Scientist: The target is a carrier domain-containing protein: MSNYAASIPENKLALRSCLLSLLQGVNDLDEQENLVYYGLGSLQIMNLSIYWRNAGLAVNFIDLVKTPTLAAWWQLIEEKH

The starting antibody Fv, with VH and VL each numbered sequentially, is: VH: QVQLQESGPGLVAPSQSLSITCTVSGFSLSKHAVNWVRQPPGKGLEWLGMIFGNGSTYYNSALKSRLSISKDNSKSQVFLKMNSLHTDDTARYYCARPSVTNELYWGQGTTLTVSS VL: DIVLTQSPASLSASVGETVTITCRASGNIFGFIAWYQQKQGKSPQLLVYSFDNLADGVPSRFSGSGSGTQYSLKINSLQPEDFGSYYCQHLDQGERTFGGGTKLEIK

Folding the sequences together gives this model.
């Protein structure tokens, strides 16, 4: 689990795999669906923001919670990396 | 087109069990969670629980001892079971699938009356 | 569990007025809040998610705001179709809680 969250995802598939590893009981994601409704928690998002910032990605917790979708997070990663 | 529709017994006696079915179309139950919410007459919304694509469940802690949610992916059906009914369980029961980009996908709801 | 206190419980306003409905959480919810509209006899409809994001198809006269423990839904220039009940909901992992609701009556 921590291995997926310890580095910035290299592509959208890597981000999807990271998110699936964090979500209990979910085996596929619609990239436009709200991850919070899938059960992603505030602590998990905060830990992701910390890991990604430590790896050099300029993304904060608020950026992630504002639009919590795979698609929006991948756009942020592309813009800030 | 995403649709959800609830069906249930309408009237049940106290101390009996409830079984309500949510039939879905336009999406796969193996990929999307479904929530159950109820609303007593003239009162607010109460979340009951949810079932994820892989069958894992979460329940409202106040009702957990009486609730069971299950599904049949091949029939596109989600089931809500509630035991030991009492008159306070009288409500309209909804199943729902939230989406961030669309209106919330709710069923029309089905009314349960618990009365002798 | 987080408790949501929604206020006011009811209010009346005229077409064209602006109203604000508030939702106070018993602890910091970090913007993990949604707002719903429910018209008489209908299922609830999502208005706002993640505290300030409008759901698809929702008119721009609706807006959400807030931080920490205090969140609001604002309706500018009320229309006749805006009357009904409004609910806030907190969603965090397996935690789901609705506020008590606000009944909005149009004069």
């Amino acid at each position: 689990m921590s291995n997926y969250a310890a580095s910035i995802p290299e592509n959208k598939l890597a981000l999807r795999s990271c998110l699936l590893s964090l979500l209990q009981g979910v085996n596929d994601l619609d990239e436009q669906e709200n991850l919070v409704y899938y059960g992603l928690g505030s602590l998990q998002i905060m830990n992701l923001s910390i890991y990604w910032r430590n790896a050099g990605l300029a993304v904060n917790f608020i950026d992630l919670v504002k639009t919590p979708t795979l698609a929006a997070w991948w756009q942020l990663i592309e813009e800030k990396h | 087109q995403v649709q959800l529709q609830e069906s249930g017994p309408g009237l049940v006696a106290p101390s009996q069990s409830l079984s309500i079915t949510c039939t879905v179309s336009g999406f796969s139950l193996s990929k999307h969670a479904v929530n159950w919410v109820r609303q007593p007459p003239g009162k607010g919304l109460e979340w009951l629980g949810m079932i994820f694509g892989n069958g894992s469940t979460y329940y409202n802690s106040a009702l957990k001892s009486r609730l069971s949610i299950s599904k049949d992916n091949s029939k596109s059906q989600v089931f809500l079971k509630m035991n030991s009914l009492h008159t306070d369980d009288t409500a309209r029961y909804y199943c729902a699938r939230p989406s961030v980009t669309n209106e919330l996908y709710w069923g029309q709801g089905t009314t349960l009356t618990v009365s002798s | 569990d987080i408790v949501l206190t929604q206020s006011p419980a009811s209010l009346s306003a005229s077409v064209g007025e602006t109203v604000t409905i508030t939702c106070r959480a018993s602890g910091n919810i970090f913007g993990f809040i949604a707002w719903y509209q429910q018209k008489q006899g209908k299922s609830p409809q999502l208005l706002v998610y993640s505290f300030d994001n409008l759901a698809d198809g929702v008119p721009s006269r609706f807006s959400g705001s807030g931080s920490g423990t205090q969140y609001s839904l604002k309706i500018n220039s009320l229309q006749p179709e805006d009357f009904g009940s409004y609910y806030c909901q907190h969603l965090d992992q397996g935690e789901r809680t609705f506020g008590g609701g606000t009944k909005l009556e149009i004069k």

Colleague: All structures and binding outcomes here are computed estimates, and none has been measured.

Scientist: Will VH Val100→Ala let the binder engage the target more strongly?

Colleague: No, about as strongly, the predictions say. In CDR-H3, alanine rests against target Glu33 just as valine does, so valine's extra methyl groups seem dispensable. VL Arg96 gains a hydrogen bond to the target's Val36 backbone, but the starting design remains the baseline.

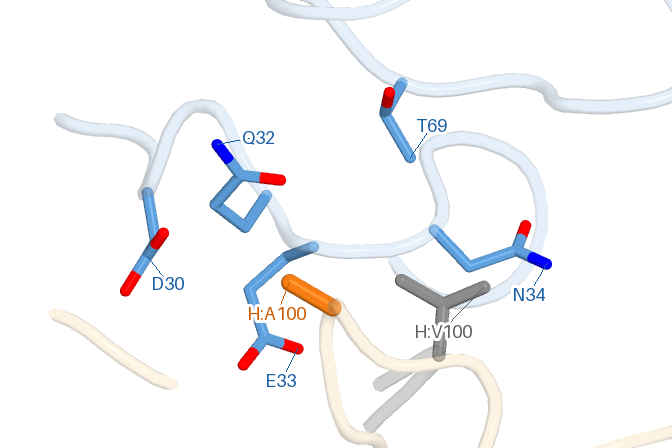
VH Val100→Ala beside target Glu33 and Asn34, with the old side chain gray, the new one orange and target residues blue. In every panel, a dashed line is a polar contact in that particular model; the text follows the consensus of the predictions, so the two can differ.

Scientist: What does VH Lys31→Asn/VH Gly53→Gln/VL Phe32→Leu do to binding?

Colleague: It greatly strengthens predicted binding, and this candidate becomes the baseline. VH position 31 gives up its salt bridge to target Asp28, while VH Gln53 reaches target Val26. VL Leu32 keeps target Ser42 and Val65 from phenylalanine's broader footprint. Elsewhere, VL Phe51 meets target Lys66, and VL Gln93 and Arg96 hydrogen-bond to the target backbone. The smaller leucine may let the loops settle better, but no substitution can be credited alone.

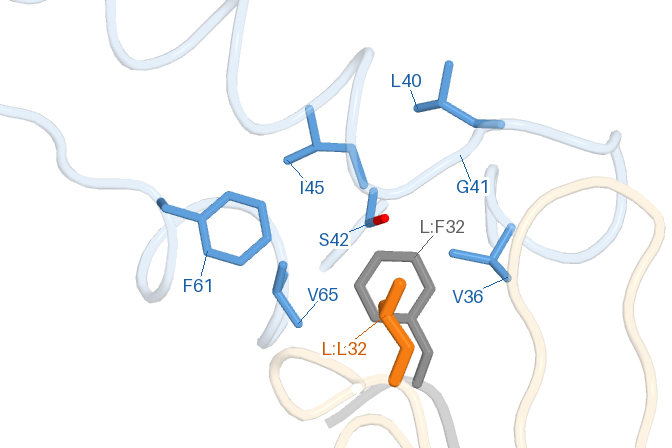
VL Phe32→Leu among target Val36, Ser42, Ile45 and Val65.

Scientist: How does VH Val100→Arg/VL Leu32→Ser/VL Arg96→Tyr affect affinity?

Colleague: It sharply reduces expected affinity. In the baseline, VH Val100 lies against target Glu33 and Asn34, VL Leu32 against target Ser42 and Val65, and VL Arg96 bonds to the target's Val36 backbone. No reliable bound arrangement emerges for this candidate, so losing those contacts is only a possible explanation.

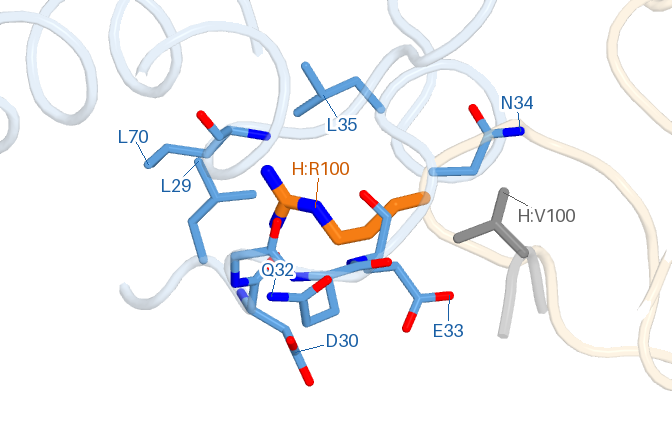
VH Val100→Arg laid onto the earlier pose, near target Asp30, Glu33 and Asn34.

Scientist: Will VH Ser99→Thr/VH Val100→Thr/VL Leu91→Ile give a firmer hold?

Colleague: No, modelled binding is about the same, and the baseline stays. VH Thr99 adds a backbone hydrogen bond with target Asn34, VH Thr100 shifts to target Gln32, and VL Ile91 touches target Val36 as well as Tyr37. However, VL Gln93 and Arg96 lose their bonds to the target backbone, so gains and losses may cancel.

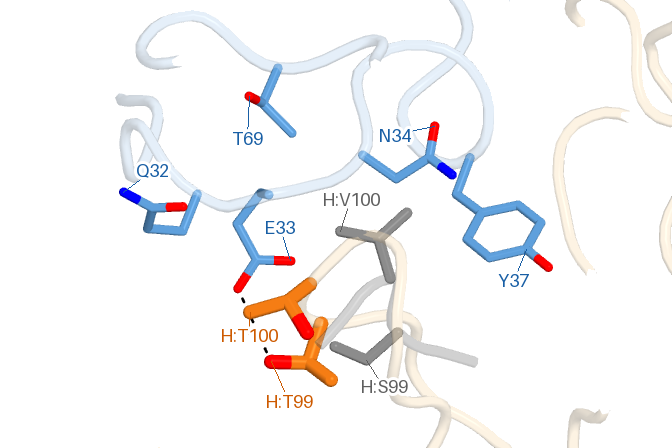
VH Ser99→Thr/VH Val100→Thr near target Gln32, Glu33 and Asn34.

Scientist: What happens to binding with VH Asn31→Ile/VL Gln93→Tyr/VL Arg96→Tyr?

Colleague: It is predicted to weaken severely. VH Asn31 only grazes the target, whereas VL Gln93 and Arg96 bond to the backbone of target Leu40 and Val36. Bulky rings may disrupt that CDR-L3 fit, though the new contacts cannot be placed with confidence.

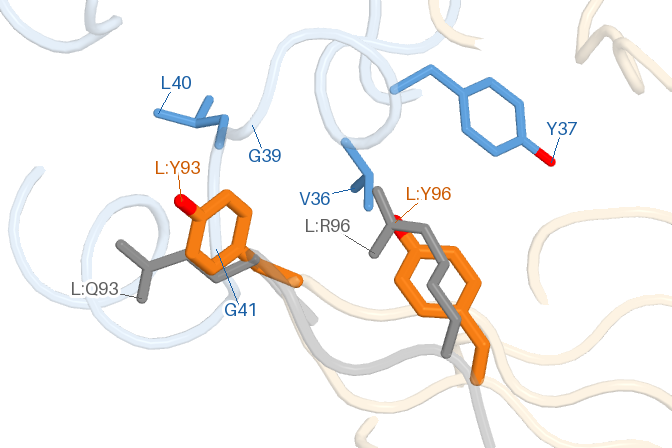
VL Gln93→Tyr/VL Arg96→Tyr near target Val36, Tyr37 and Leu40.

Scientist: What does VL Tyr49→Phe do to affinity?

Colleague: It leaves computed affinity about where it is, and is not kept. This framework tyrosine has no stable target contact, and phenylalanine merely brushes target Asn34, Lys66 and Pro68. The hydroxyl appears to contribute little.

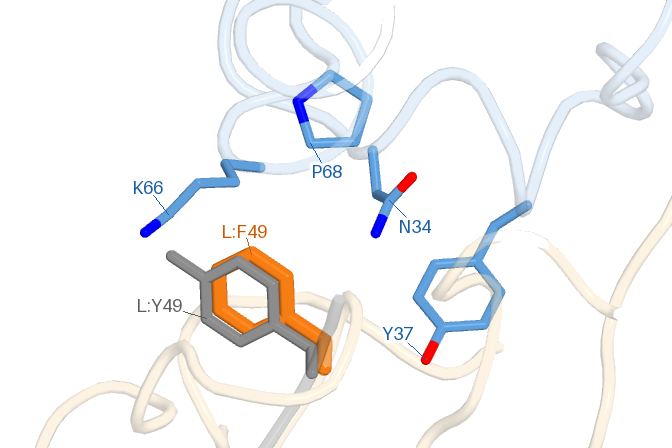
VL Tyr49→Phe near target Asn34, Lys66 and Pro68.

Scientist: Will VL Leu91→Lys make the binder engage more strongly?

Colleague: No, far less strongly in the predictions. Leucine sits against target Tyr37, a good partner for a nonpolar side chain. The lysine candidate has no dependable pose, plausibly because it would bury a charge there. Here the loss traces to a single substitution.

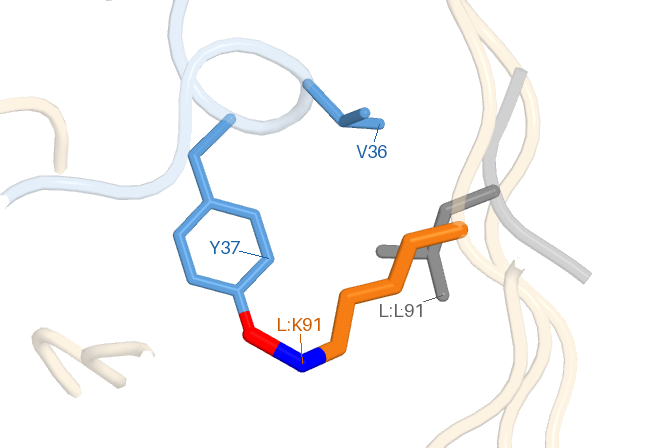
VL Leu91→Lys beside target Val36 and Tyr37.

Scientist: What does VH Arg97→Pro/VL Asp52→Asn/VL Leu91→Thr do to binding?

Colleague: It greatly weakens modelled binding. It removes the charges behind the salt bridges from VH Arg97 to target Glu33 and VL Asp52 to target Lys66, and shrinks the side chain facing target Tyr37. Proline may also distort CDR-H3. The resulting pose is uncertain, and these causes cannot be separated.

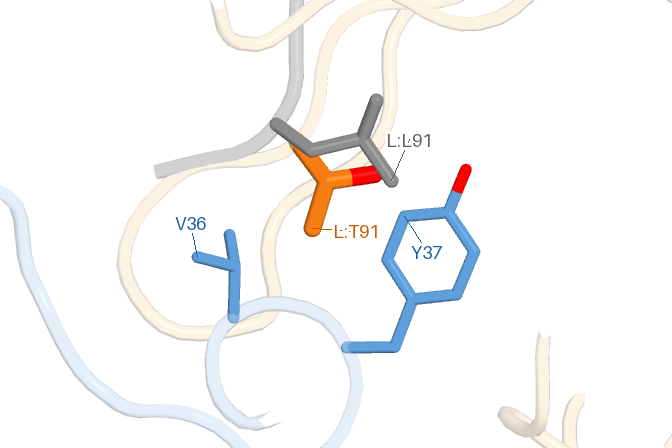
VL Leu91→Thr beside target Val36 and Tyr37.

Scientist: How does affinity respond to VH His32→Tyr?

Colleague: Predicted affinity hardly moves, so histidine stays. It has no steady target contact in this baseline, and the larger tyrosine only skims target Glu33 and Tyr38, apparently too lightly to matter.

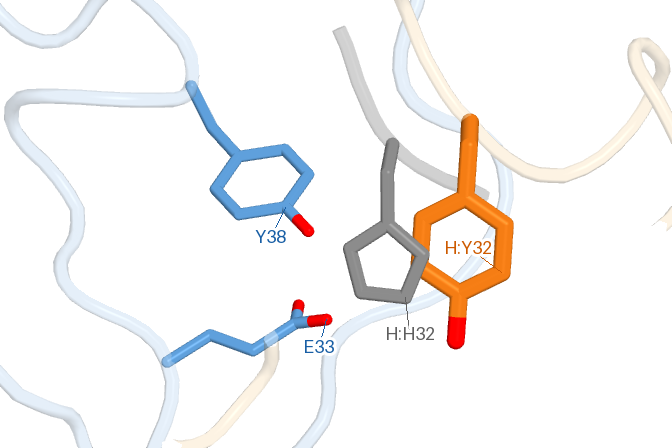
VH His32→Tyr near target Glu33 and Tyr38.

Scientist: Will VL Asn53→Ser strengthen engagement?

Colleague: Yes, predicted binding is stronger, making this the baseline. Both residues hydrogen-bond from CDR-L2 to the target's Lys66 backbone. Elsewhere, VL Tyr36 gains a bond to target Tyr37, while VL Gln93 loses its bond to target Leu40. The shorter serine may allow better seating, but the contacts do not clearly explain the gain.

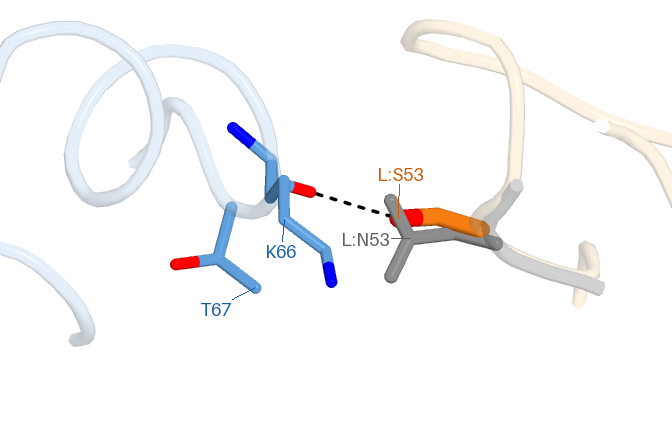
VL Asn53→Ser beside target Lys66 and Thr67.

Scientist: What does VH Tyr58→Thr/VH Val100→His/VL Ser53→Tyr do to binding?

Colleague: It weakens computed binding. VH position 58 loses a faint touch on target Gln24, and VH His100 gains contact with target Gln32. VL Tyr53 lies against target Lys66 and Thr67 but lacks serine's hydrogen bond. VL Ser50 takes up a bond to that backbone while losing its packing against target Val65. The CDR-L2 rearrangement may be costly, though it is not isolated.

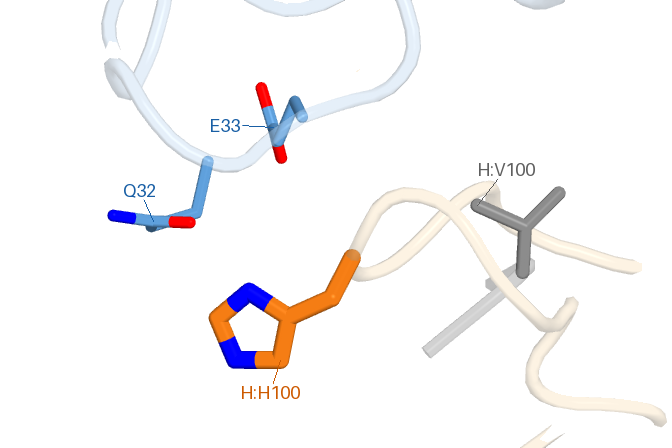
VH Val100→His near target Gln32 and Glu33, with the old binder laid onto the new pose.

Scientist: And what does VH Asn54→Asp/VL Phe51→Ser/VL Leu91→Ile do to affinity?

Colleague: It reduces expected affinity. VH Asp54 loosens the contact with target Gly25, VL Ser51 loses the ring's contact with target Lys66, and VL Tyr36 no longer bonds to target Tyr37. VL Ile91 still covers Tyr37 and also appears in an earlier neutral candidate, so the other substitutions are likelier causes.

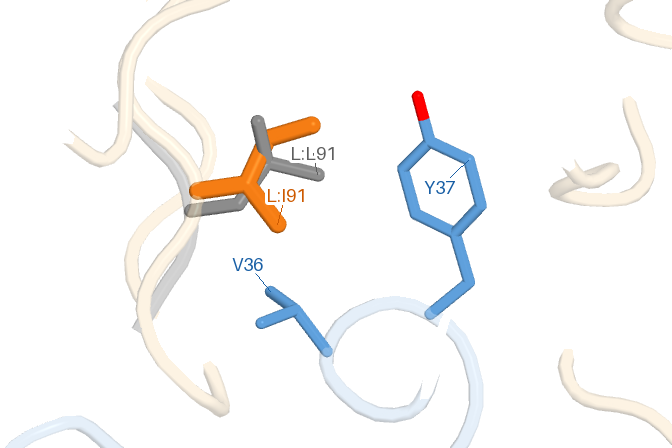
VL Leu91→Ile beside target Val36 and Tyr37.

Scientist: Will VH Ala33→Val let the binder hold more tightly?

Colleague: Yes, more tightly as modelled, and it becomes the baseline. Alanine in CDR-H1 makes no consistent contact, whereas valine reaches target Tyr38. Its branched, nonpolar side chain probably fills spare room beside the ring.

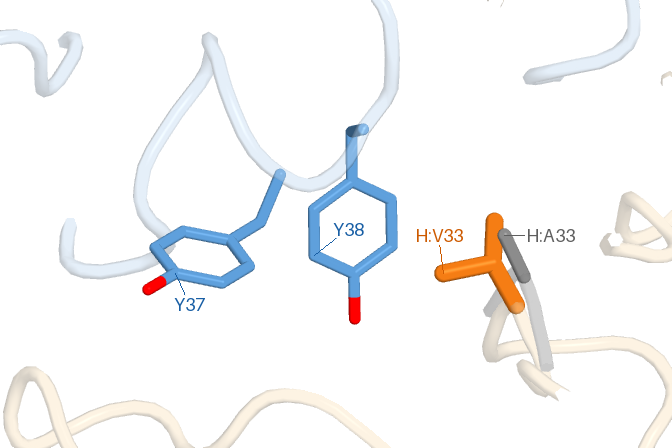
VH Ala33→Val near target Tyr37 and Tyr38.

Scientist: How does binding change with VH Phe52→Gln/VH Pro98→Gly/VL Phe51→Gly?

Colleague: It is expected to weaken greatly. VH position 52 leaves target Gly25 and Val26, and neighbouring VH Gln53 and Asn54 lose their backbone bonds to Gly25. VH Gly98 retains little of proline's contact with target Tyr37 and Tyr38, and VL Gly51 loses target Ile62 and Lys66. Stripping so much nonpolar surface together probably explains the drop.

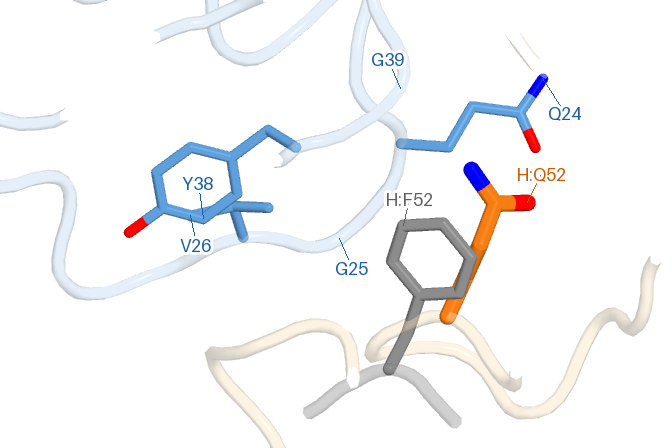
VH Phe52→Gln near target Gly25, Val26 and Tyr38.

Scientist: What is the effect of VH Asn54→Asp/VL Phe30→Ile/VL Leu32→Phe on affinity?

Colleague: Predicted affinity falls steeply. VH Asp54 loses the backbone bond to target Gly25, and VL Ile30 keeps target Phe61 but not Ser42 or Met46. VL Phe32 adds target Ile45, yet VL Ser50, Phe51 and Asp92 all lose packing contacts. The larger ring may push its neighbours away, although the blame could be shared.

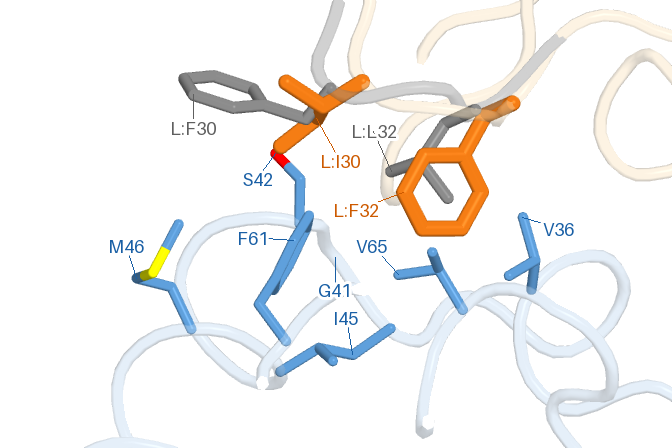
VL Phe30→Ile/VL Leu32→Phe near target Ser42, Ile45, Met46 and Phe61.

Scientist: Will VL Phe30→Leu engage the target more strongly?

Colleague: No, about as strongly by prediction, so phenylalanine stays. Leucine keeps target Phe61 while giving up Ser42 and Met46, suggesting that this CDR-L1 position can spare those outer contacts.

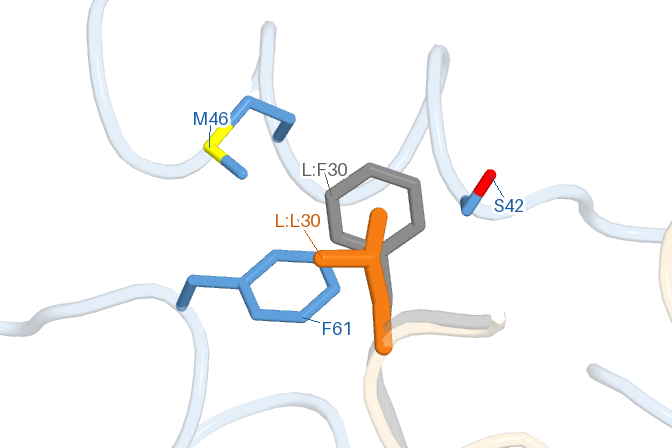
VL Phe30→Leu beside target Ser42, Met46 and Phe61.

Scientist: Which design is best overall?

Colleague: The one carrying VH Lys31→Asn/VH Ala33→Val/VH Gly53→Gln/VL Phe32→Leu/VL Asn53→Ser. Its interface is confidently modelled, and its predicted binding is far stronger than the starting design's. Its sequence is: VH: QVQLQESGPGLVAPSQSLSITCTVSGFSLSNHVVNWVRQPPGKGLEWLGMIFQNGSTYYNSALKSRLSISKDNSKSQVFLKMNSLHTDDTARYYCARPSVTNELYWGQGTTLTVSS VL: DIVLTQSPASLSASVGETVTITCRASGNIFGLIAWYQQKQGKSPQLLVYSFDSLADGVPSRFSGSGSGTQYSLKINSLQPEDFGSYYCQHLDQGERTFGGGTKLEIK

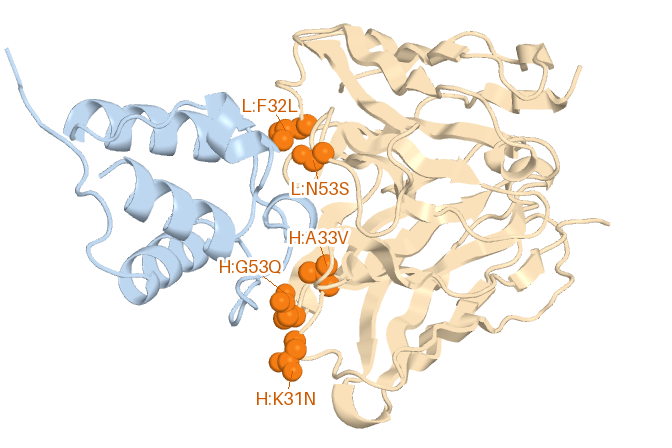
The final complex, with the target pale blue, the binder pale orange and side chains that differ from the start as orange spheres.

Scientist: What does this target want from a binder?

Colleague: The predictions favor nonpolar side chains around target Tyr37 and Tyr38, supplied by VL Leu91, VH Val33 and VH Pro98. They also favor a small hydrogen-bonding serine at VL position 53, facing the target's Lys66 backbone. Single substitutions support all of these except the proline.

Evidence from combined substitutions is less direct. It favors VH Phe52, Gln53 and Asn54 for packing and backbone bonds along target Gly25 and Val26, and a medium-sized leucine at VL position 32. It also favors aromatic VL Phe51 and acidic VL Asp52 at target Lys66, and VL Arg96 donating hydrogen bonds to the target's Val36 and Tyr37 backbone.

Alanine at VH position 100, leucine at VL position 30 and phenylalanine at VL position 49 appear tolerated. The predictions argue against lysine at VL position 91 and, less certainly, against aspartate at VH position 54, tyrosine at VL position 96, or removing several interface rings together.